Target, a bacterial TfoX domain protein: MFGGVGLYAQGLFFGLIDDDTLYLKGDESLRPDFEAAGSLQFAPFGMSPMAYWSAPAEALDEPDLMVEWARRSIAVAAARKTRKAR

Starting nanobody (both chains numbered sequentially): QVQLVETGGGLVQAGGSLRLSCVASGGSISSYLVGWFRQAPGKERDFVAGITQDGIITYYQDSVKGRFTISRDNAKNTVYLQMNSLKPEDTAVYYCKAARNFRLRFDEGAGVWGRGTLVTVSS

Every structure and effect described here is a computed prediction, not a measurement.

If you make p.Arg103Tyr in this binder, predicted binding to the target goes down. Arg103, in CDR3, lies against target Asp61 and forms a salt bridge with it. Tyrosine cannot supply the positive charge, which may be part of why the variant has no reliable placement on the target. The starting design remains the parent sequence.

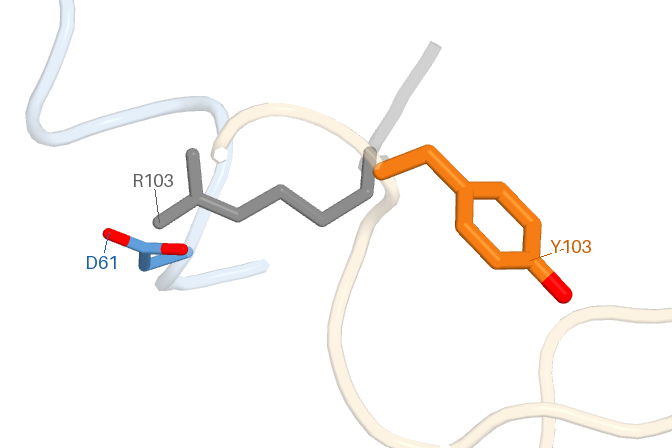
p.Arg103Tyr is overlaid on the parent pose near target Asp61, with the old side chain gray, the new one orange and target residues blue. The close-ups each come from a single predicted structure, whose polar contacts are dashed; the text goes by what most predictions agree on, which may be fewer bonds.

Here is the call for p.Leu33Trp, p.Gln53Leu, p.Tyr59Lys and p.Arg103Pro together: predicted binding is sharply down. Lysine puts a charge where the binder's Tyr59 meets hydrophobic target Val5 and Leu7, and proline removes the charge facing target Asp61. Either could hurt, but the modelled complex is too uncertain to show how.

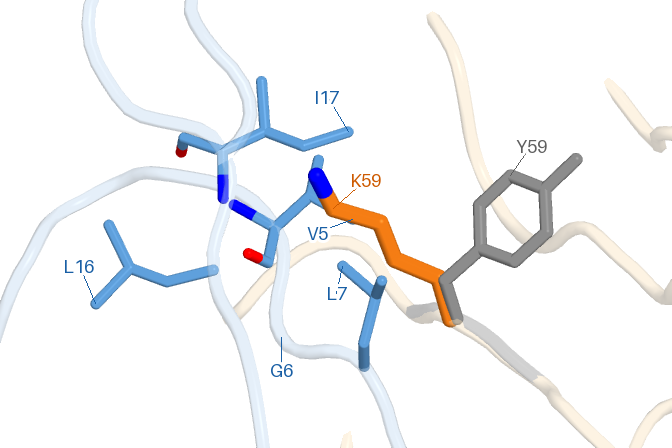
p.Tyr59Lys is overlaid on the parent pose beside target Val5, Leu7 and Ile17.

Judged against the parent sequence, p.Asn101His confers essentially no change in predicted binding. Asn101 in CDR3 rests on target Asp61, whereas histidine only grazes target Pro63. The binder's Phe102 loses its backbone hydrogen bond to target Leu60 and its contact with target Met66, and binder Arg103 loses its salt bridge. These losses leave the level result unexplained, and asparagine stays.

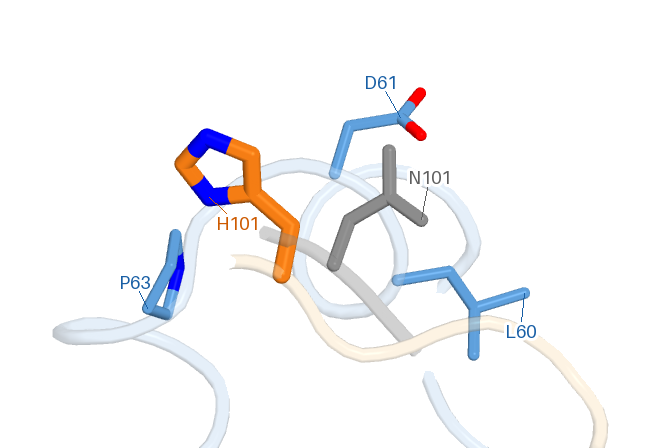
p.Asn101His is shown with target Leu60, Asp61 and Pro63.

It would seem that p.Gln53Arg leaves predicted affinity about where it was. Gln53 in CDR2 hardly reaches target Pro63, while arginine lies against it and forms a salt bridge with target Asp64. The cost of desolvating the charges may cancel the gain, and the substitution is not kept.

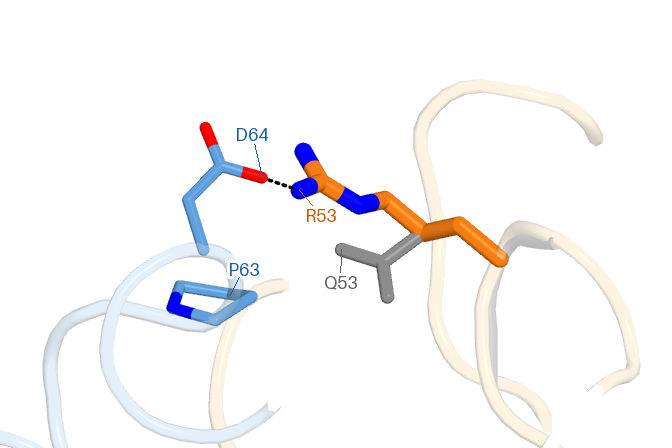
p.Gln53Arg is shown with target Pro63 and Asp64.

With p.Leu33Arg, p.Ile57Leu, p.Tyr59Phe and p.Leu104Tyr, this binder is predicted to grip the target far worse. In the parent's CDR2, Ile57 contacts target Phe14, and Tyr59 covers target Val5 and Leu7. Even conservative replacements might disturb that fit, as might a new charge near target Pro63, but no dependable complex emerges to separate these possibilities.

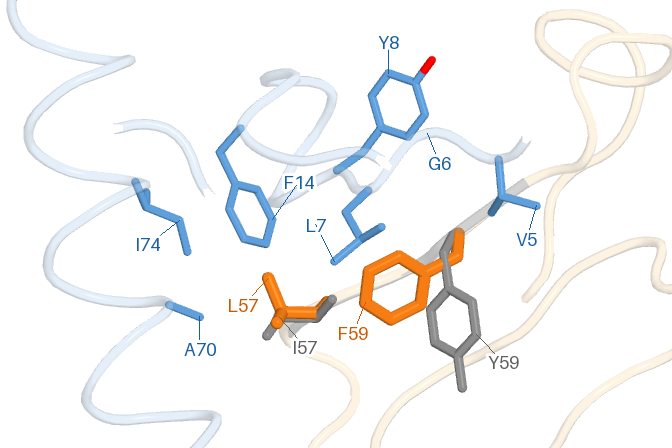
p.Ile57Leu and p.Tyr59Phe are overlaid on the parent pose near target Val5, Leu7 and Phe14.

If you make p.Leu104Asp, predicted binding goes up substantially. Neither side chain at this CDR3 position keeps a steady contact with the target, so the effect appears indirect. Elsewhere, binder Ile57 gains contact with target Leu7, and binder Asn101 now meets target Pro63 and hydrogen-bonds to the backbone of target Asp61. Aspartate may favor a loop conformation that seats the binder better. This variant becomes the parent sequence.

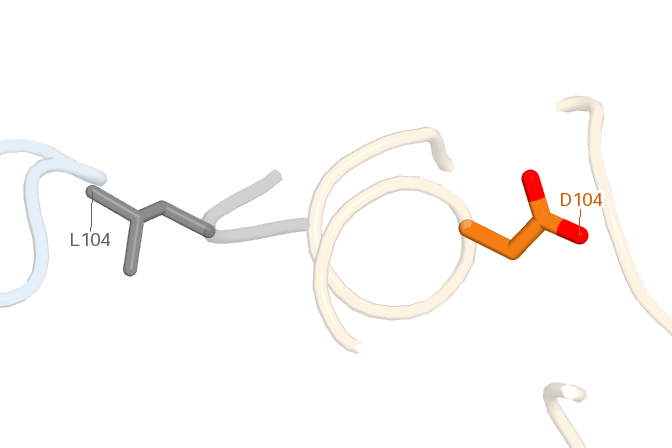
p.Leu104Asp is shown with the old binder overlaid on the new pose and no target residue close enough to draw.

The call for p.Ile56Val, p.Ile57Asn, p.Arg103Lys and p.Phe106Leu is that computed binding falls steeply. Asparagine puts a polar group where binder Ile57 touches target Leu7 and Phe14, and leucine removes the Phe106 ring that lies against target Ile17, Asp20 and Leu22. Poorer hydrophobic packing is a plausible cause, although the variant's position on the target is unresolved.

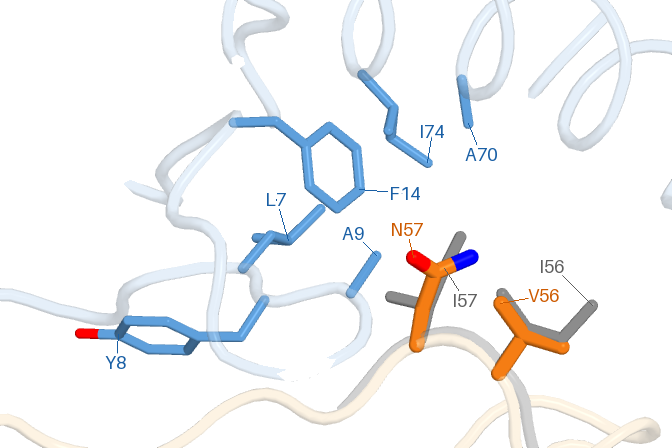
p.Ile57Asn and p.Ile56Val are overlaid on the parent pose near target Leu7, Tyr8 and Phe14.

Judged against the parent sequence, p.Asp54Thr, p.Arg100Ile, p.Phe102Tyr and p.Phe106Leu confer greatly diminished predicted binding. The binder's Asp54 and Arg100 only skim the target, whereas its Phe102 sits among target Leu22, Leu60 and Met66. A hydroxyl may be unwelcome in that nonpolar patch, and the Phe106 ring is lost again. No trustworthy pose shows which matters.

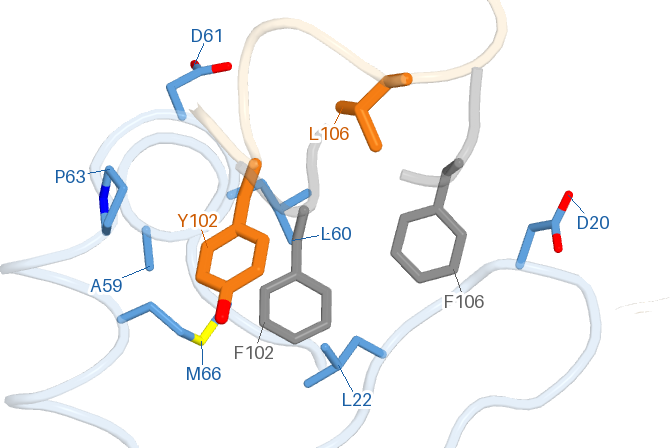
p.Phe102Tyr and p.Phe106Leu are overlaid on the parent pose near target Asp20, Leu22, Leu60 and Met66.

It would seem that p.Tyr59Gly leaves modelled affinity much lower. The parent's Tyr59 spans target Val5, Leu7 and Ile17, and without it the binder cannot be placed with confidence. Glycine probably leaves this hydrophobic surface uncovered, and may also loosen the binder strand that pairs with the target's backbone.

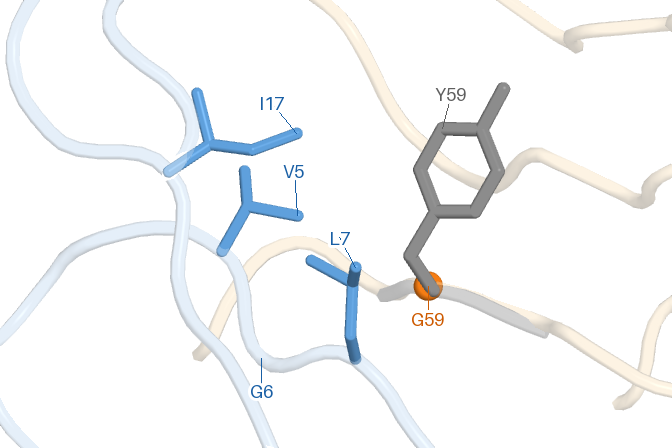
p.Tyr59Gly is overlaid on the parent pose beside target Val5, Gly6, Leu7 and Ile17.

With p.Arg103Asp, the binder's expected grip is far worse. The parent's Arg103 hydrogen-bonds to the backbone of target Ala57 and Leu60, lies along target Leu60 and Asp61, and pairs with the latter's charge. Aspartate is shorter and likely repels Asp61, consistent with the lack of a well-defined complex.

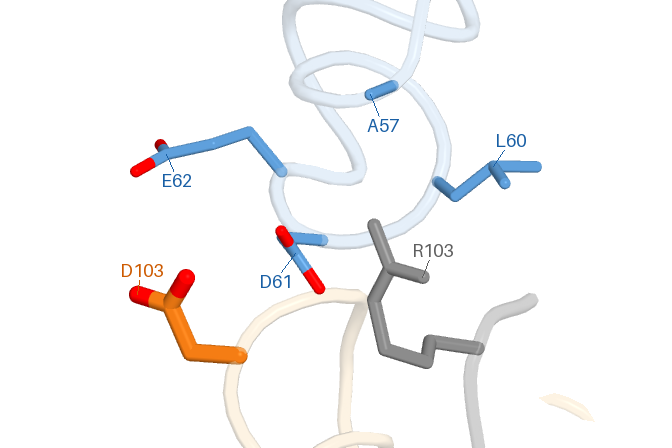
p.Arg103Asp is overlaid on the parent pose near target Ala57, Leu60 and Asp61.

If you make p.Ile56Leu, predicted binding goes up. Ile56 in CDR2 only brushes target Tyr8, Ala9 and Gln10, but leucine settles against Arg71 and Ile74 on a target helix. Moving the branch point outward seems to bring nonpolar atoms within reach of these side chains. Binder Gln53 also closes on target Pro63, while binder Asp62 loses contact with target Gly3. The substitution is carried forward.

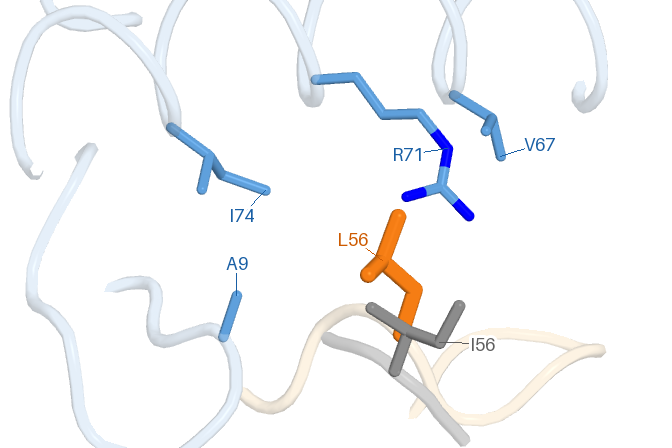
p.Ile56Leu is shown with target Ala9, Val67, Arg71 and Ile74.

Here is the call for p.Asp54Trp, p.Arg100Tyr, p.Arg103Lys and p.Phe106Asn: predicted binding is far down. No clear binding mode emerges. Lysine keeps the charge facing target Asp61 but lacks arginine's hydrogen-bonding geometry, and asparagine is a poor match for target Ile17 and Leu22. The new aromatic residues at the interface's edge could also contribute.

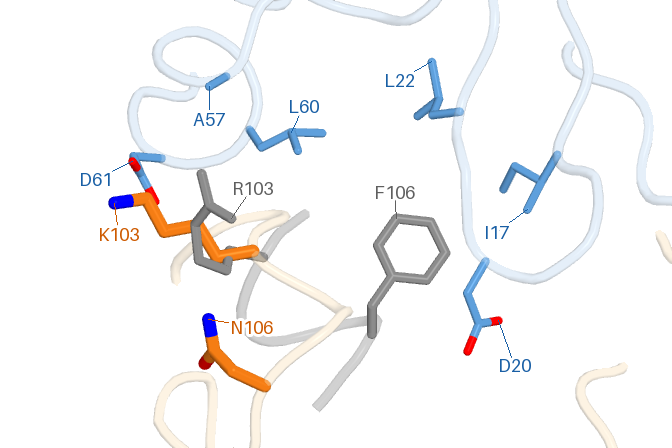
p.Arg103Lys and p.Phe106Asn are overlaid on the parent pose near target Ile17, Leu22, Leu60 and Asp61.

Judged against the parent sequence, p.Arg100Lys confers little or no change in computed binding. Both side chains are positive and make only glancing contact with target Pro63, so little seems to be at stake in this CDR3 exchange. Arginine stays.

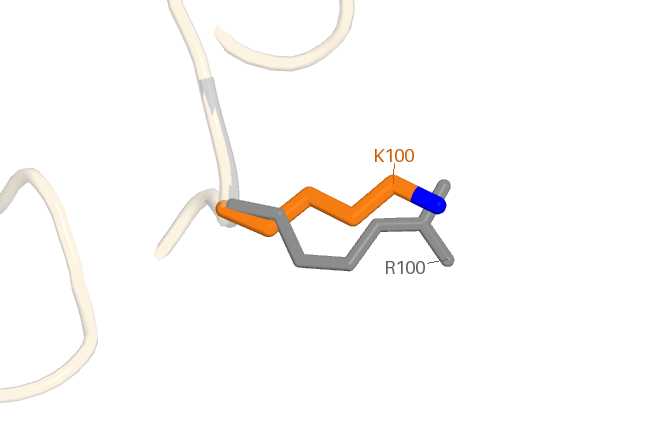
p.Arg100Lys is shown with no target residue near enough to draw.

It would seem that p.Arg103Met leaves predicted affinity much lower. Methionine offers a long chain that could lie on target Leu60, but neither a charge for target Asp61 nor a side-chain donor for the backbone of target Ala57. The variant has no convincing pose, suggesting that length alone is insufficient here.

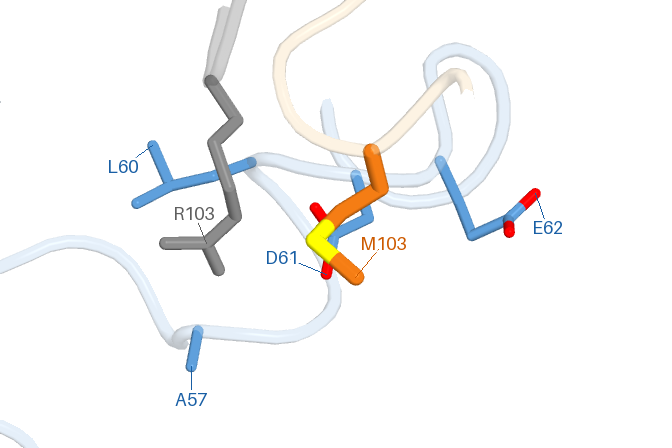
p.Arg103Met is overlaid on the parent pose near target Ala57, Leu60 and Asp61.

With p.Gln53His, p.Ala99Tyr, p.Asn101Ser and p.Arg105Leu, this binder is predicted to grip the target better. His53 keeps the contact with target Pro63 and adds a hydrogen bond to target Asp64. Ser101 hydrogen-bonds to the target backbone at Leu60, where asparagine uses Asp61, and position 99 still makes no lasting contact. Leu105 replaces an arginine that has no steady partner in the parent and meets target Phe2, as the binder's framework Phe37 and Phe47 now do.

Binder Leu33 also settles on target Pro63, while binder Tyr59 loses target Val5 and Ile17, and binder Phe106 loses target Leu22. The hydrophobic cluster around target Phe2 may outweigh those losses, but no substitution can be credited alone. All four enter the parent sequence.

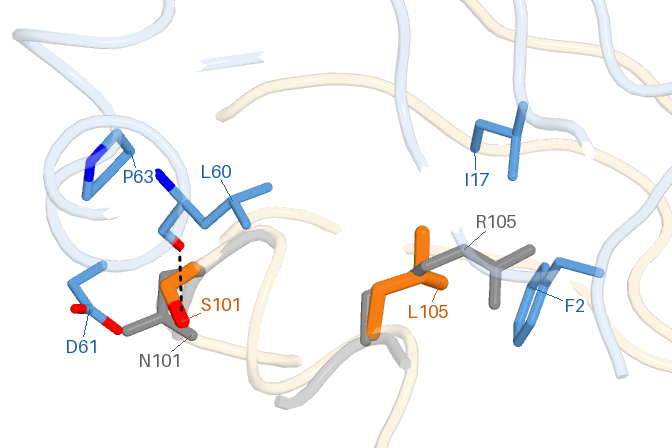
p.Asn101Ser and p.Arg105Leu are shown with target Phe2, Ile17, Leu60 and Asp61.

If you make p.Ser101Thr, predicted binding stays roughly put. Threonine still touches target Asp61 but lacks serine's hydrogen bond to the backbone of target Leu60, which suggests that this bond is dispensable. Serine is retained.

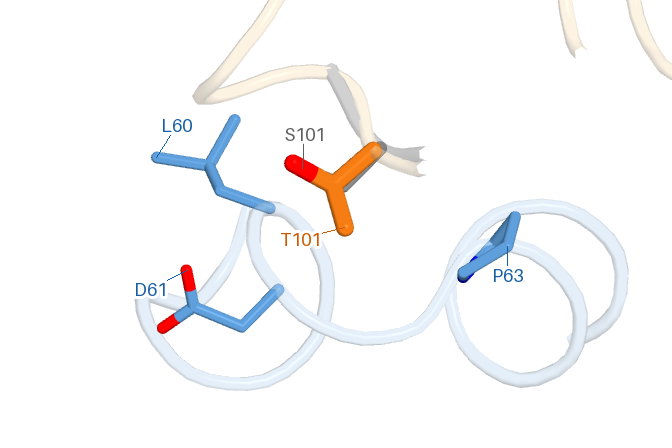
p.Ser101Thr is shown with target Leu60, Asp61 and Pro63.

The call for p.His53Ser, p.Tyr59Val, p.Phe102Tyr and p.Phe106Leu is that modelled binding drops heavily. Ser53 gives up target Pro63 and Asp64, Tyr102 loses target Leu22, and Leu106 holds target Ile17 but not Phe2 or Asp20. Val59 still touches target Leu7, yet binder Ile57 leaves that residue, and binder Leu56 leaves target Arg71 and Ile74. Packing appears to loosen broadly, with no single cause isolated.

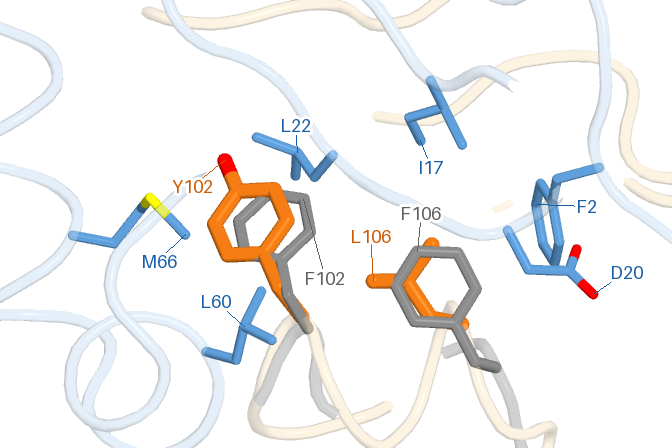
p.Phe102Tyr and p.Phe106Leu are shown with target Phe2, Ile17, Leu22, Leu60 and Met66.

Judged against the parent sequence, p.Thr58Val confers no appreciable change in predicted binding. Both residues at this CDR2 position hydrogen-bond to target Tyr8, backbone to backbone, and valine adds some packing against it. Both are branched residues suited to a strand, which may be what matters here. Threonine stays.

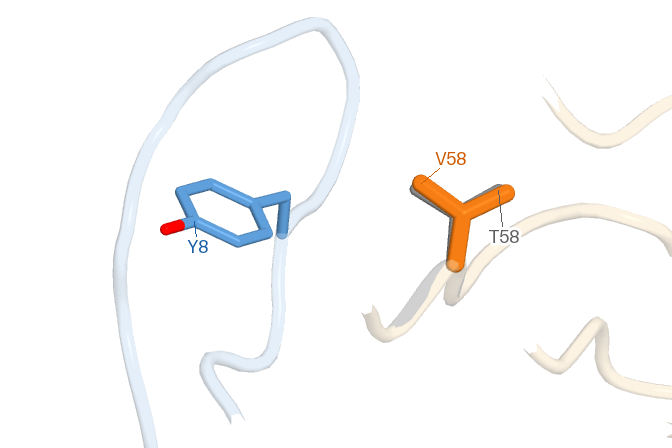
p.Thr58Val is shown with target Tyr8.

It would seem that p.Asp54Ile, p.Thr58Ser, p.Ser101Tyr and p.Arg103Gln leave predicted affinity far lower. Ile54 gains packing against target Val67, and Ser58 keeps the backbone bond to target Tyr8. However, Tyr101 lacks the hydrogen bond to target Leu60, and binder Gln61 loses its bond to target Gly3. Gln103 trades the salt bridge with target Asp61 for a hydrogen bond and no longer bonds to target Ala57. Losing arginine probably contributes, given the single substitutions at that position.

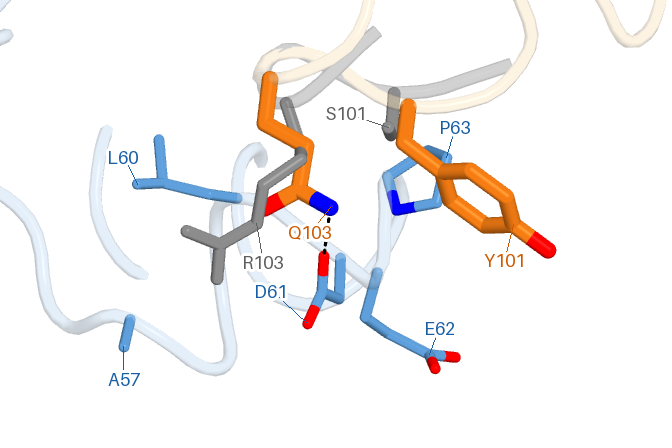
p.Arg103Gln and p.Ser101Tyr are shown with target Ala57, Leu60, Asp61 and Pro63.

The best design carries p.Gln53His, p.Ile56Leu, p.Ala99Tyr, p.Asn101Ser, p.Leu104Asp and p.Arg105Leu. Its interface is modelled with confidence, and it is predicted to bind far better than the starting nanobody.

Final sequence: QVQLVETGGGLVQAGGSLRLSCVASGGSISSYLVGWFRQAPGKERDFVAGITHDGLITYYQDSVKGRFTISRDNAKNTVYLQMNSLKPEDTAVYYCKAYRSFRDLFDEGAGVWGRGTLVTVSS

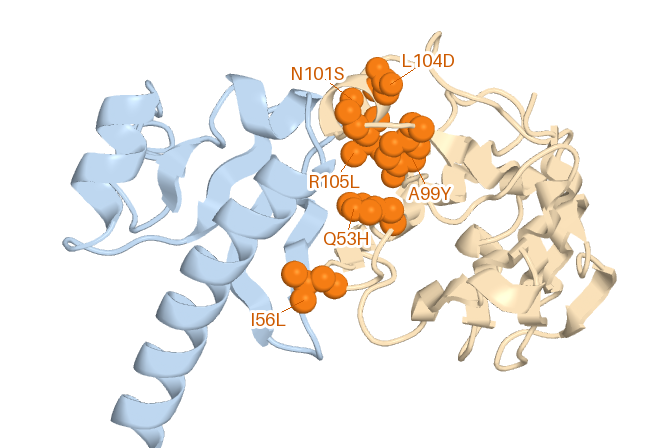
The final complex shows the target in pale blue and the binder in pale orange, with side chains that differ from the start as orange spheres.

The predictions favor a binder whose backbone at positions 58, 60 and 62 pairs with target Tyr8, Gly6 and Gly4, with hydrophobic side chains alongside. These are Tyr59 and Ile57 over target Leu7, and Leu56 against target Arg71 and Ile74. In CDR3 they favor arginine at 103, facing target Asp61 and the nearby backbone, and aspartate over leucine at 104, despite its lack of steady contact.

Support for other positions comes only from combined substitutions. It points to binder Phe102 against target Leu22, Leu60 and Met66, and to binder Leu105 and Phe106 around target Phe2. Binder positions 53, 58, 100 and 101 tolerate the single substitutions tried, though an added contact there need not improve predicted binding. The predictions argue against replacing the binder's Arg103 or stripping the side chain from its Tyr59 and, less directly, against making its hydrophobic contact residues smaller or more polar.